# Minibinder variants against phosphoribosylglycinamide formyltransferase

A surface that mixes charged side chains, small nonpolar patches and exposed loop backbone is awkward to cover, because each polar group taken out of water needs a new partner. An 85-residue helical minibinder faced this problem on bacterial phosphoribosylglycinamide formyltransferase, an enzyme of purine biosynthesis.

Target sequence: MHRKRLVVLASGTGTNLQALLDARDLGGDVVGVLSDRPAALALDRARDRGIPATAVELGADRARWEAELCARVADHAPDLVILAGFMRVLSVGFVHRWPVINVHPSLLPAFPGAHAVEDALAWGVKVAGVTVHFVDELVDNGPVIAQEAVDVLDDDTPATLHARMRRVEHRLLPSVVRAFCADRVDRDGRHVRIRP

Starting binder: MKGLSREEKREVMKEALDPYIMGKYTKEFVEFLLNNEEYAEAFFKIFEKIESGKATLDELEDLLLVLYPKKREHDKKQKKKKNNN

Predicted structure:
Amino acid sequence: MHRKRLVVLASGTGTNLQALLDARDLGGDVVGVLSDRPAALALDRARDRGIPATAVELGADRARWEAELCARVADHAPDLVILAGFMRVLSVGFVHRWPVINVHPSLLPAFPGAHAVEDALAWGVKVAGVTVHFVDELVDNGPVIAQEAVDVLDDDTPATLHARMRRVEHRLLPSVVRAFCADRVDRDGRHVRIRP
Amino acid sequence: MKGLSREEKREVMKEALDPYIMGKYTKEFVEFLLNNEEYAEAFFKIFEKIESGKATLDELEDLLLVLYPKKREHDKKQKKKKNNN
């Protein structure tokens, strides 16, 4: 079996990308990293490993931007696209072209959207968590692959809760990617199973 | 954060930033901030607001997107100085 080709999209610091780059025996290769922001540290993480890093900056023409992004991703011939802190919504055309997964800092379907950590704290939940899911045409909606709970402590701030969640993200996302690369992820509609 | 020693500031920055940066990049960035008092002050101002619920995590990430390019340019200048005899 040939190793899977992984492309990572990131808008920011890219700690989930770093976790993938640091993972032992992932079973696939990160062959490209793309960002909508030239300033993103995620691009430097890629460059430090000799991985092609490309900025495709969003301008006024969203359709042109997405066509360029799609072309740059296609150049890498990926088996899987991984959204690792990527803040832009992708079109149906994009998400139907490749399998796409995302990591989200909530127990979906709870707290979708960009402010999940703050929203969870404001709501007063006692248990938060992390979800890795396939991406479909709707925001934070696709089939769940894996979830892990994170306790909310009485004295948590957004920063302390997010830090605890990120430690879970950095373990959970590579575990899902490893399973994907080993062809152990089976999808039947909304139900996803990871074989042992 | 007021009245903290340089070492206490380093530990606060490291603990707060490592979840967002990780590893060697955290160490390098923390030293960059400590050597640039204006940037260190900007970090502590936003961090205190986040801790009190008056700012969001997005504002910390936005600060990093502003400051990391400045670190990148600083590193380029230091590498150029080392290569010149």

All structures and effects on binding were computed predictions, not measurements. Each design mutated the baseline, meaning the best binder so far, and was compared with it.

## Met22 to His and Leu57 to Trp

The verdict on Met22 to His with Leu57 to Trp was a severely impaired binder in the prediction. Met22, in a loop, had rested against target Thr15, Gln18 and His170. Leu57, in helix 4, had sat among target Val117, Glu118, Pro158, Ala159 and His162. The variant could not be placed reliably on the target, and the effects of the two mutations could not be separated.

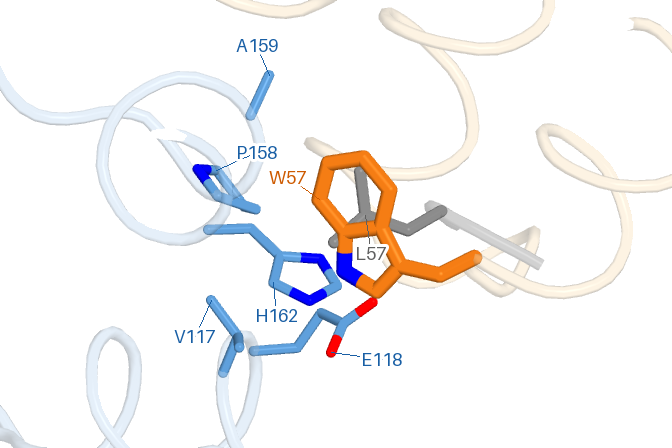
Leu57 to Trp near target Val117, Pro158 and His162, with the old side chain gray, the new one orange and target residues blue. Dashes in these pictures mark polar contacts in a single prediction; the text follows the consensus of the predictions, so the two can differ.

## Tyr20 to Phe and Asp58 to Gln

Tyr20 to Phe and Asp58 to Gln, applied together, yielded a much tighter predicted binder. In helix 1, Tyr20 had leaned on target Arg166 and made a backbone hydrogen bond to Thr13. Phe20 lay against target Arg166 and Arg167, with its backbone bonded to Arg166. Position 58, in helix 4, only grazed the target before and after, while binder Glu61 gained a hydrogen bond to target Thr13. Removing a hydroxyl, a charge or both may have let the helices settle better. Both mutations entered the baseline.

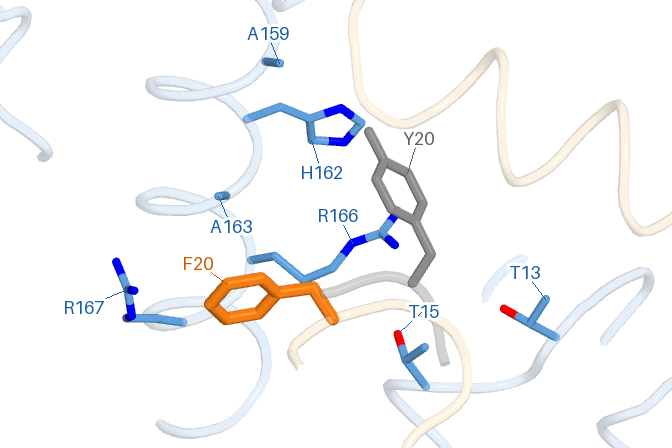
Tyr20 to Phe near target Thr13, Arg166 and Arg167.

## Arg72 to Tyr

Modelled binding by the Arg72 to Tyr variant trailed far behind the baseline. This helix 4 arginine had formed a salt bridge with target Asp44, despite lying near the target's Arg47. Tyrosine met target Ala39 instead, and binder Glu61 lost its hold on target Thr13. A neutral ring was apparently a poor substitute for the charge pair.

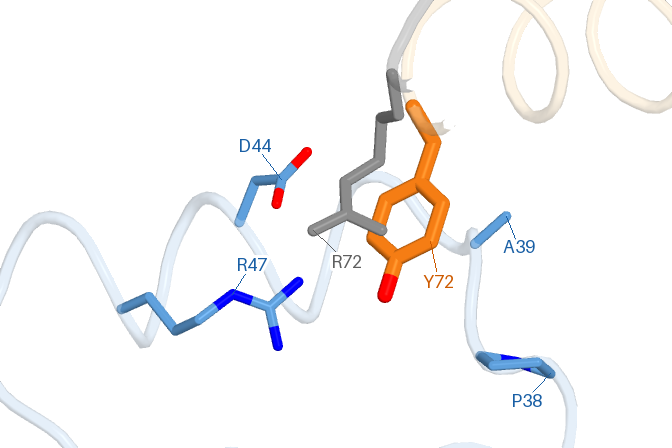
Arg72 to Tyr near target Ala39, Asp44 and Arg47.

## Ile50 to Val

Ile50 to Val appeared beneficial to predicted binding. In helix 3, isoleucine had only brushed target Ala159, and valine was similarly marginal beside target Pro158. However, binder Phe47 now reached Ala159, so trimming one carbon may have let the helix approach more closely. Val50 was carried forward.

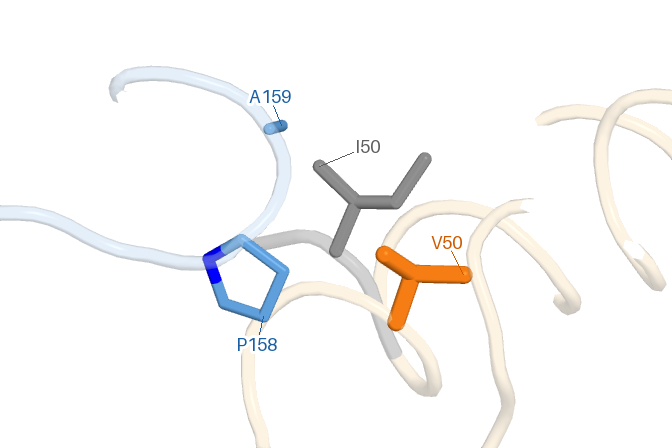
Ile50 to Val beside target Pro158 and Ala159.

## Tyr25 to Glu

Introducing Tyr25 to Glu was predicted to raise binding. The helix 2 tyrosine had lain against target Arg45 and Asp48, hydrogen bonding to the latter, whereas glutamate found no lasting partner. In helix 1, Pro19 gained a backbone hydrogen bond to target Thr15 and contact with Arg166, and Phe20 settled against target Thr13, although Ile21 left target Leu41. Releasing helix 2 may have improved the seating of helix 1. Glu25 joined the baseline.

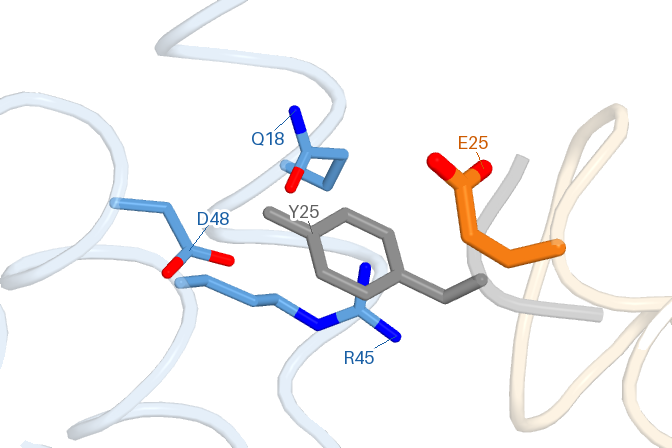
Tyr25 to Glu near target Gln18, Arg45 and Asp48.

## Phe20 to Glu

The computed call on Phe20 to Glu was strongly unfavorable. In this baseline, Phe20 touched target Thr13 and His162, with backbone hydrogen bonds to Thr13 and Arg45. Glutamate formed a salt bridge with target Arg167, but the binder shifted and its Pro19 lost target Thr15, Ala163 and Arg166. The new charge pair seemingly could not repay the loss of the ring's fit.

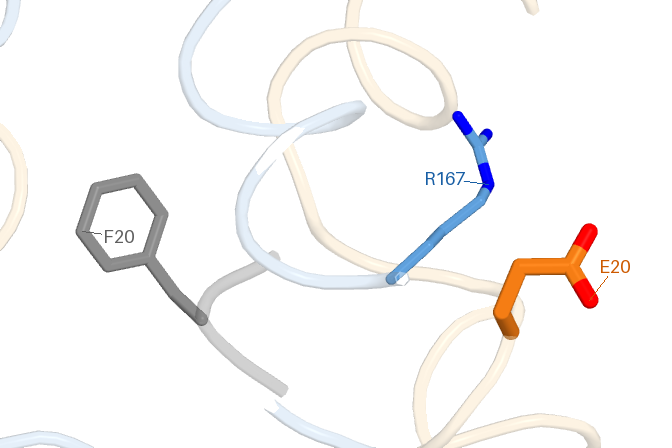
Phe20 to Glu beside target Arg167, with the old binder laid onto the new pose.

## Leu57 to Val and Arg72 to Lys

For Leu57 to Val with Arg72 to Lys, the predicted verdict was a greatly impaired binder. Valine kept the backbone hydrogen bond to target Glu118 but no longer nestled against Val117 or Glu118. Lysine scarcely reached target Asp44, where arginine had bridged both Asp44 and Asp48. Both mutations preserved chemical class, so lost reach at either position was a plausible cause.

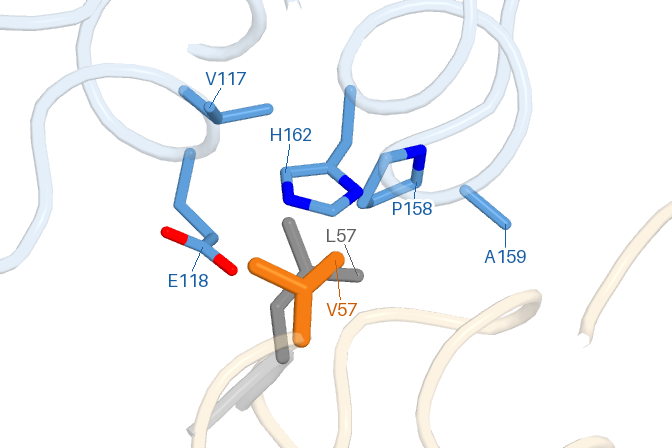
Leu57 to Val near target Val117, Glu118, Pro158 and His162.

## Lys27 to Glu

Lys27 to Glu yielded a binder predicted to be about equivalent to the baseline. Neither side chain at this helix 2 position engaged the target consistently, which probably explained why reversing the charge mattered so little. The baseline kept Lys27.

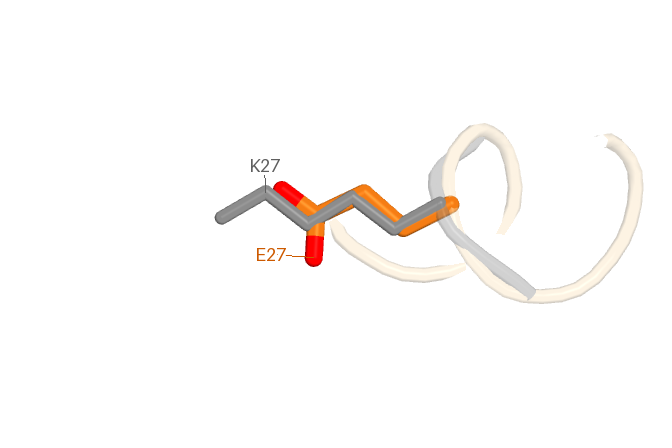
Lys27 to Glu, with no target residue close enough to be drawn.

## Asp62 to Pro

Computed binding by the Asp62 to Pro variant fell far short of the baseline. Asp62 had formed a salt bridge with target Arg37, and the variant gave no dependable bound arrangement. Proline lacks both the charge and a backbone amide hydrogen, so it may have distorted helix 4 as well as removing the bridge.

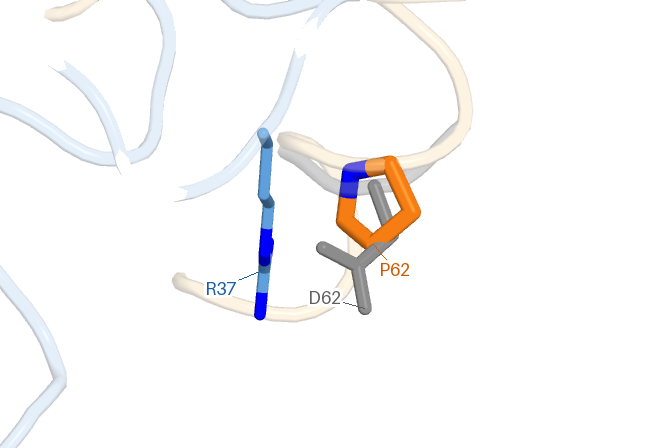
Asp62 to Pro beside target Arg37.

## Thr56 to His

Thr56 to His appeared detrimental to modelled binding. Both residues touched target His115 from the loop before helix 4, so the local contacts did not explain the result. Farther along the binder, Arg72 lost its salt bridge with target Asp44.

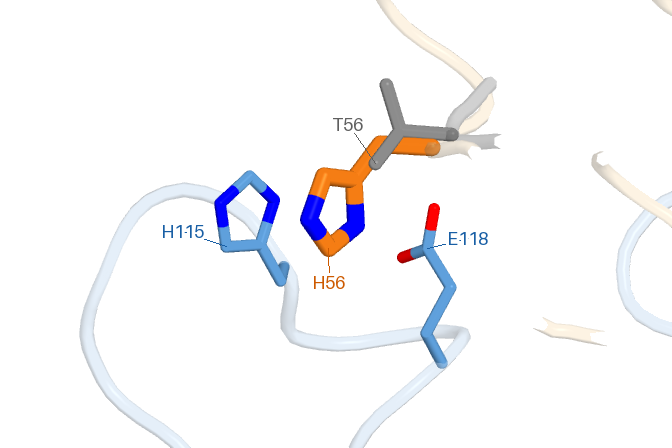
Thr56 to His near target His115 and Glu118.

## Leu57 to Phe and Arg72 to Asn

Introducing Leu57 to Phe with Arg72 to Asn was predicted to lower binding. Phenylalanine retained leucine's contacts and added target Ala159. The short, neutral asparagine gave up the salt bridges to target Asp44 and Asp48, and binder Glu51 eased away from target Thr157. The missing bridges were a likely cost, although neither mutation was tested alone.

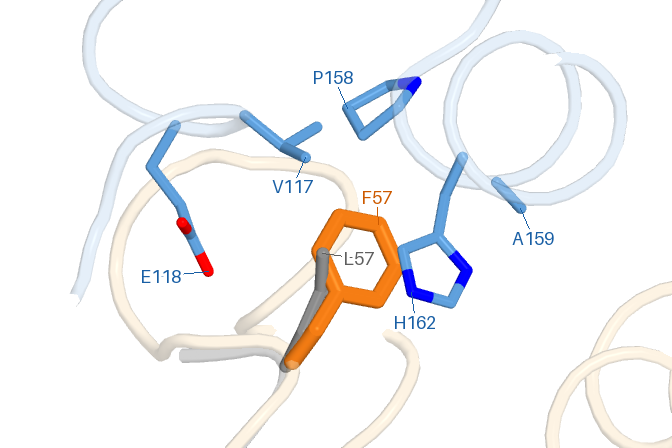
Leu57 to Phe near target Val117, Pro158, Ala159 and His162.

## Leu65 to Asn and Arg72 to Asn

Leu65 to Asn was evaluated with Arg72 to Asn, and the computed call was strongly unfavorable. Leu65, in helix 4, had covered target Gly12, Thr13 and Ala40. Asn65 instead hydrogen bonded to the backbone of target Leu41, and Asn72 had no stable partner. The binder moved, losing contacts from its Phe20, Ile21 and Phe47. Removing nonpolar cover and salt bridges together probably unseated it.

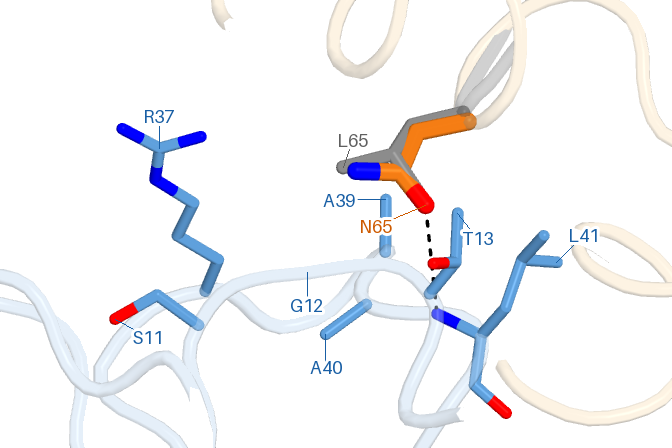
Leu65 to Asn near target Gly12, Thr13, Ala40 and Leu41.

## Ile21 to Tyr

Predicted binding by the Ile21 to Tyr variant trailed that of the baseline. Ile21 had made a backbone hydrogen bond to target Arg45, whereas tyrosine lay against target Thr13 and Leu41. New salt bridges formed elsewhere, but binder Pro19 and Phe20 lost their backbone bonds to target Thr15 and Arg45, respectively. The larger ring may have displaced the end of helix 1.

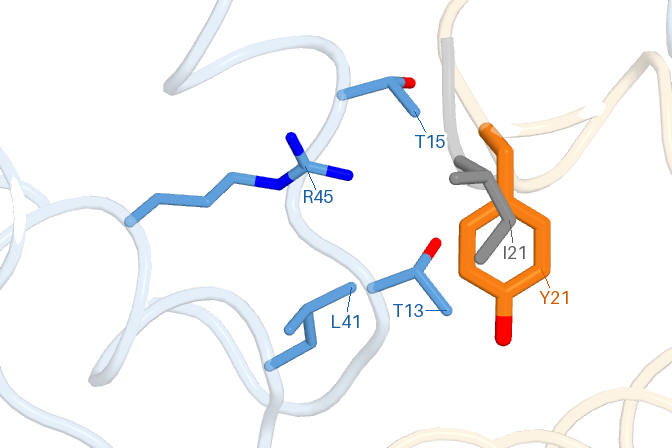
Ile21 to Tyr near target Thr13, Leu41 and Arg45.

## Leu57 to Tyr

Leu57 to Tyr yielded a much looser binder in the prediction. Tyrosine kept the backbone bond to target Glu118 and still met Pro158 and His162, but lost leucine's close fit against Val117 and Glu118. Phenylalanine had preserved that fit, suggesting that the hydroxyl was harder to accommodate than the ring.

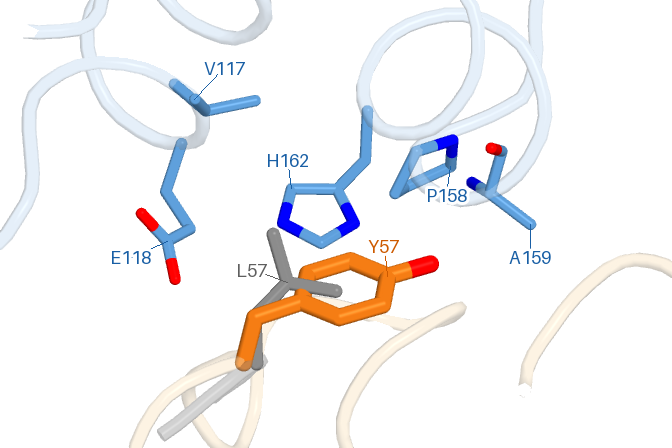
Leu57 to Tyr near target Val117, Glu118, Pro158 and His162.

## Phe47 to Trp

Phe47 to Trp appeared harmful to computed binding. Both rings rested on target Ala159, but binder Glu51 lost its close contact with target Thr157 and its hydrogen bond to the Ala159 backbone. Binder Pro19 also lost its bond to target Thr15. The bulkier indole may have propped helix 3 away from the surface.

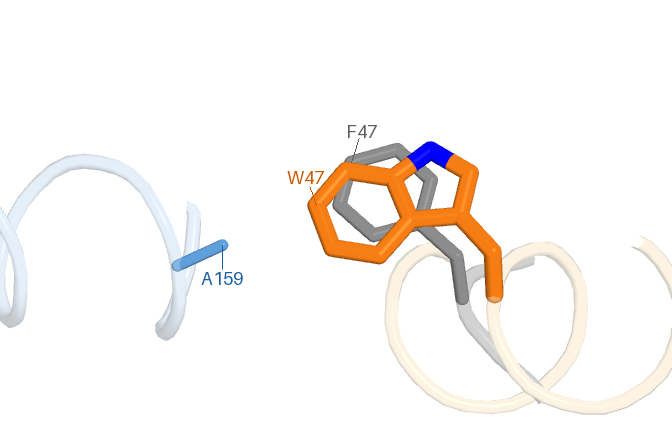
Phe47 to Trp beside target Ala159.

## Ile21 to Asp

Introducing Ile21 to Asp was predicted to lower binding sharply. Aspartate kept the backbone bond to target Arg45 without forming a salt bridge to it. Binder Glu15 and Asp18 gained contacts, while Pro19 and Phe20 lost backbone bonds to target Thr15 and Thr13, respectively. As with tyrosine, helix 1 seemed to sit less well without isoleucine.

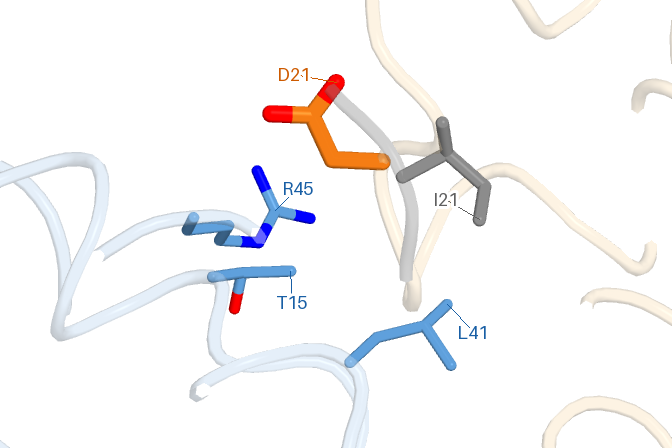
Ile21 to Asp near target Thr15, Leu41 and Arg45.

## Asp62 to Arg and Tyr68 to Met

The computed verdict on Asp62 to Arg with Tyr68 to Met was a severely impaired binder. Arg62 put a positive charge beside target Arg37, replacing a salt bridge. Met68, also in helix 4, touched target Leu41 as tyrosine had, while binder Leu65 lost target Thr13 and Ala40. Repulsion was a plausible cause, but a contribution from methionine could not be excluded.

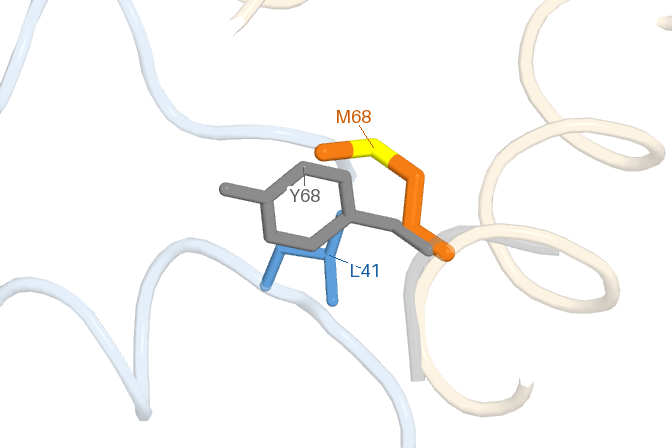
Tyr68 to Met beside target Leu41.

## Pro19 to Asp and Glu61 to Gln

Pro19 to Asp was evaluated with Glu61 to Gln, and the predicted effect on binding was strongly unfavorable. Asp19 still touched target Ala163 but lost proline's contact with Arg166 and backbone bond to Thr15. Gln61 reproduced glutamate's contacts with target Gly12 and Thr13, although binder Leu65 slipped off Thr13. This pointed toward position 19, without isolating it.

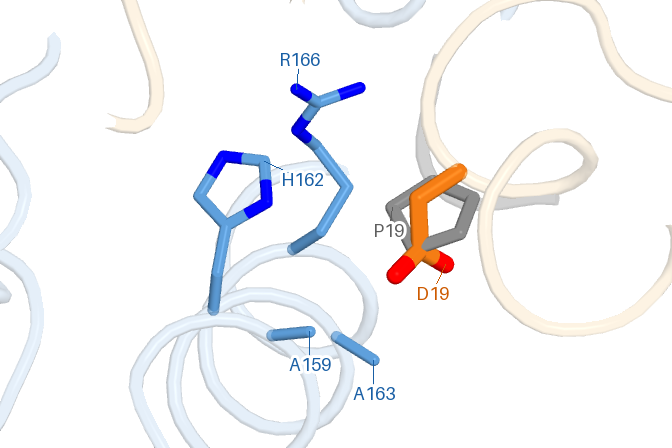
Pro19 to Asp near target Ala163 and Arg166.

## The best design

The best design carried Tyr20 to Phe, Tyr25 to Glu, Ile50 to Val and Asp58 to Gln. It was predicted to bind far better than the starting binder, with a confidently modelled interface.

Final binder: MKGLSREEKREVMKEALDPFIMGKETKEFVEFLLNNEEYAEAFFKIFEKVESGKATLQELEDLLLVLYPKKREHDKKQKKKKNNN

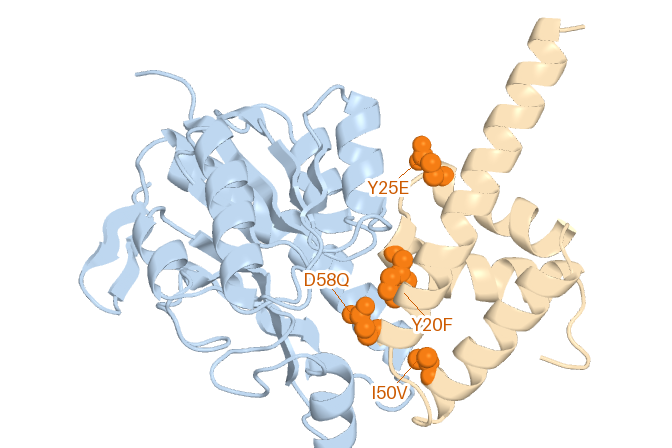
The final complex, with the target pale blue, the binder pale orange and side chains that differ from the start as orange spheres.

## What the predictions favored at this site

At the end of helix 1, the predictions favored nonpolar Pro19, Phe20 and Ile21, whose backbones bonded to target Thr13, Thr15 and Arg45. Binder Met22 extended this patch toward target His170. Every design with an acid at positions 19 to 21 fared much worse, despite the target arginines nearby.

Along helix 4, they favored leucine at position 57, against target Val117, Pro158 and His162, and at position 65, over target Gly12, Thr13 and Ala40. Binder Glu61 hydrogen bonded to target Thr13, and binder Tyr68 covered target Leu41. The preferred charges were complementary: an acid at position 62 for target Arg37, and a long arginine at position 72 for target Asp44 and Asp48. Designs that shortened, neutralized or reversed these charged side chains, or put proline at position 62, all fell behind.

Around target Thr157 and Ala159, the favored binder residues were Phe47, Glu51 and a small Val50. Larger rings at positions 21, 47 and 56 and tyrosine at 57 were disfavored, while position 25 did better as a free glutamate than as a bound tyrosine. Overall, the predictions favored side chains that left neighboring hydrogen bonds and salt bridges in place over those that gained a contact at their expense.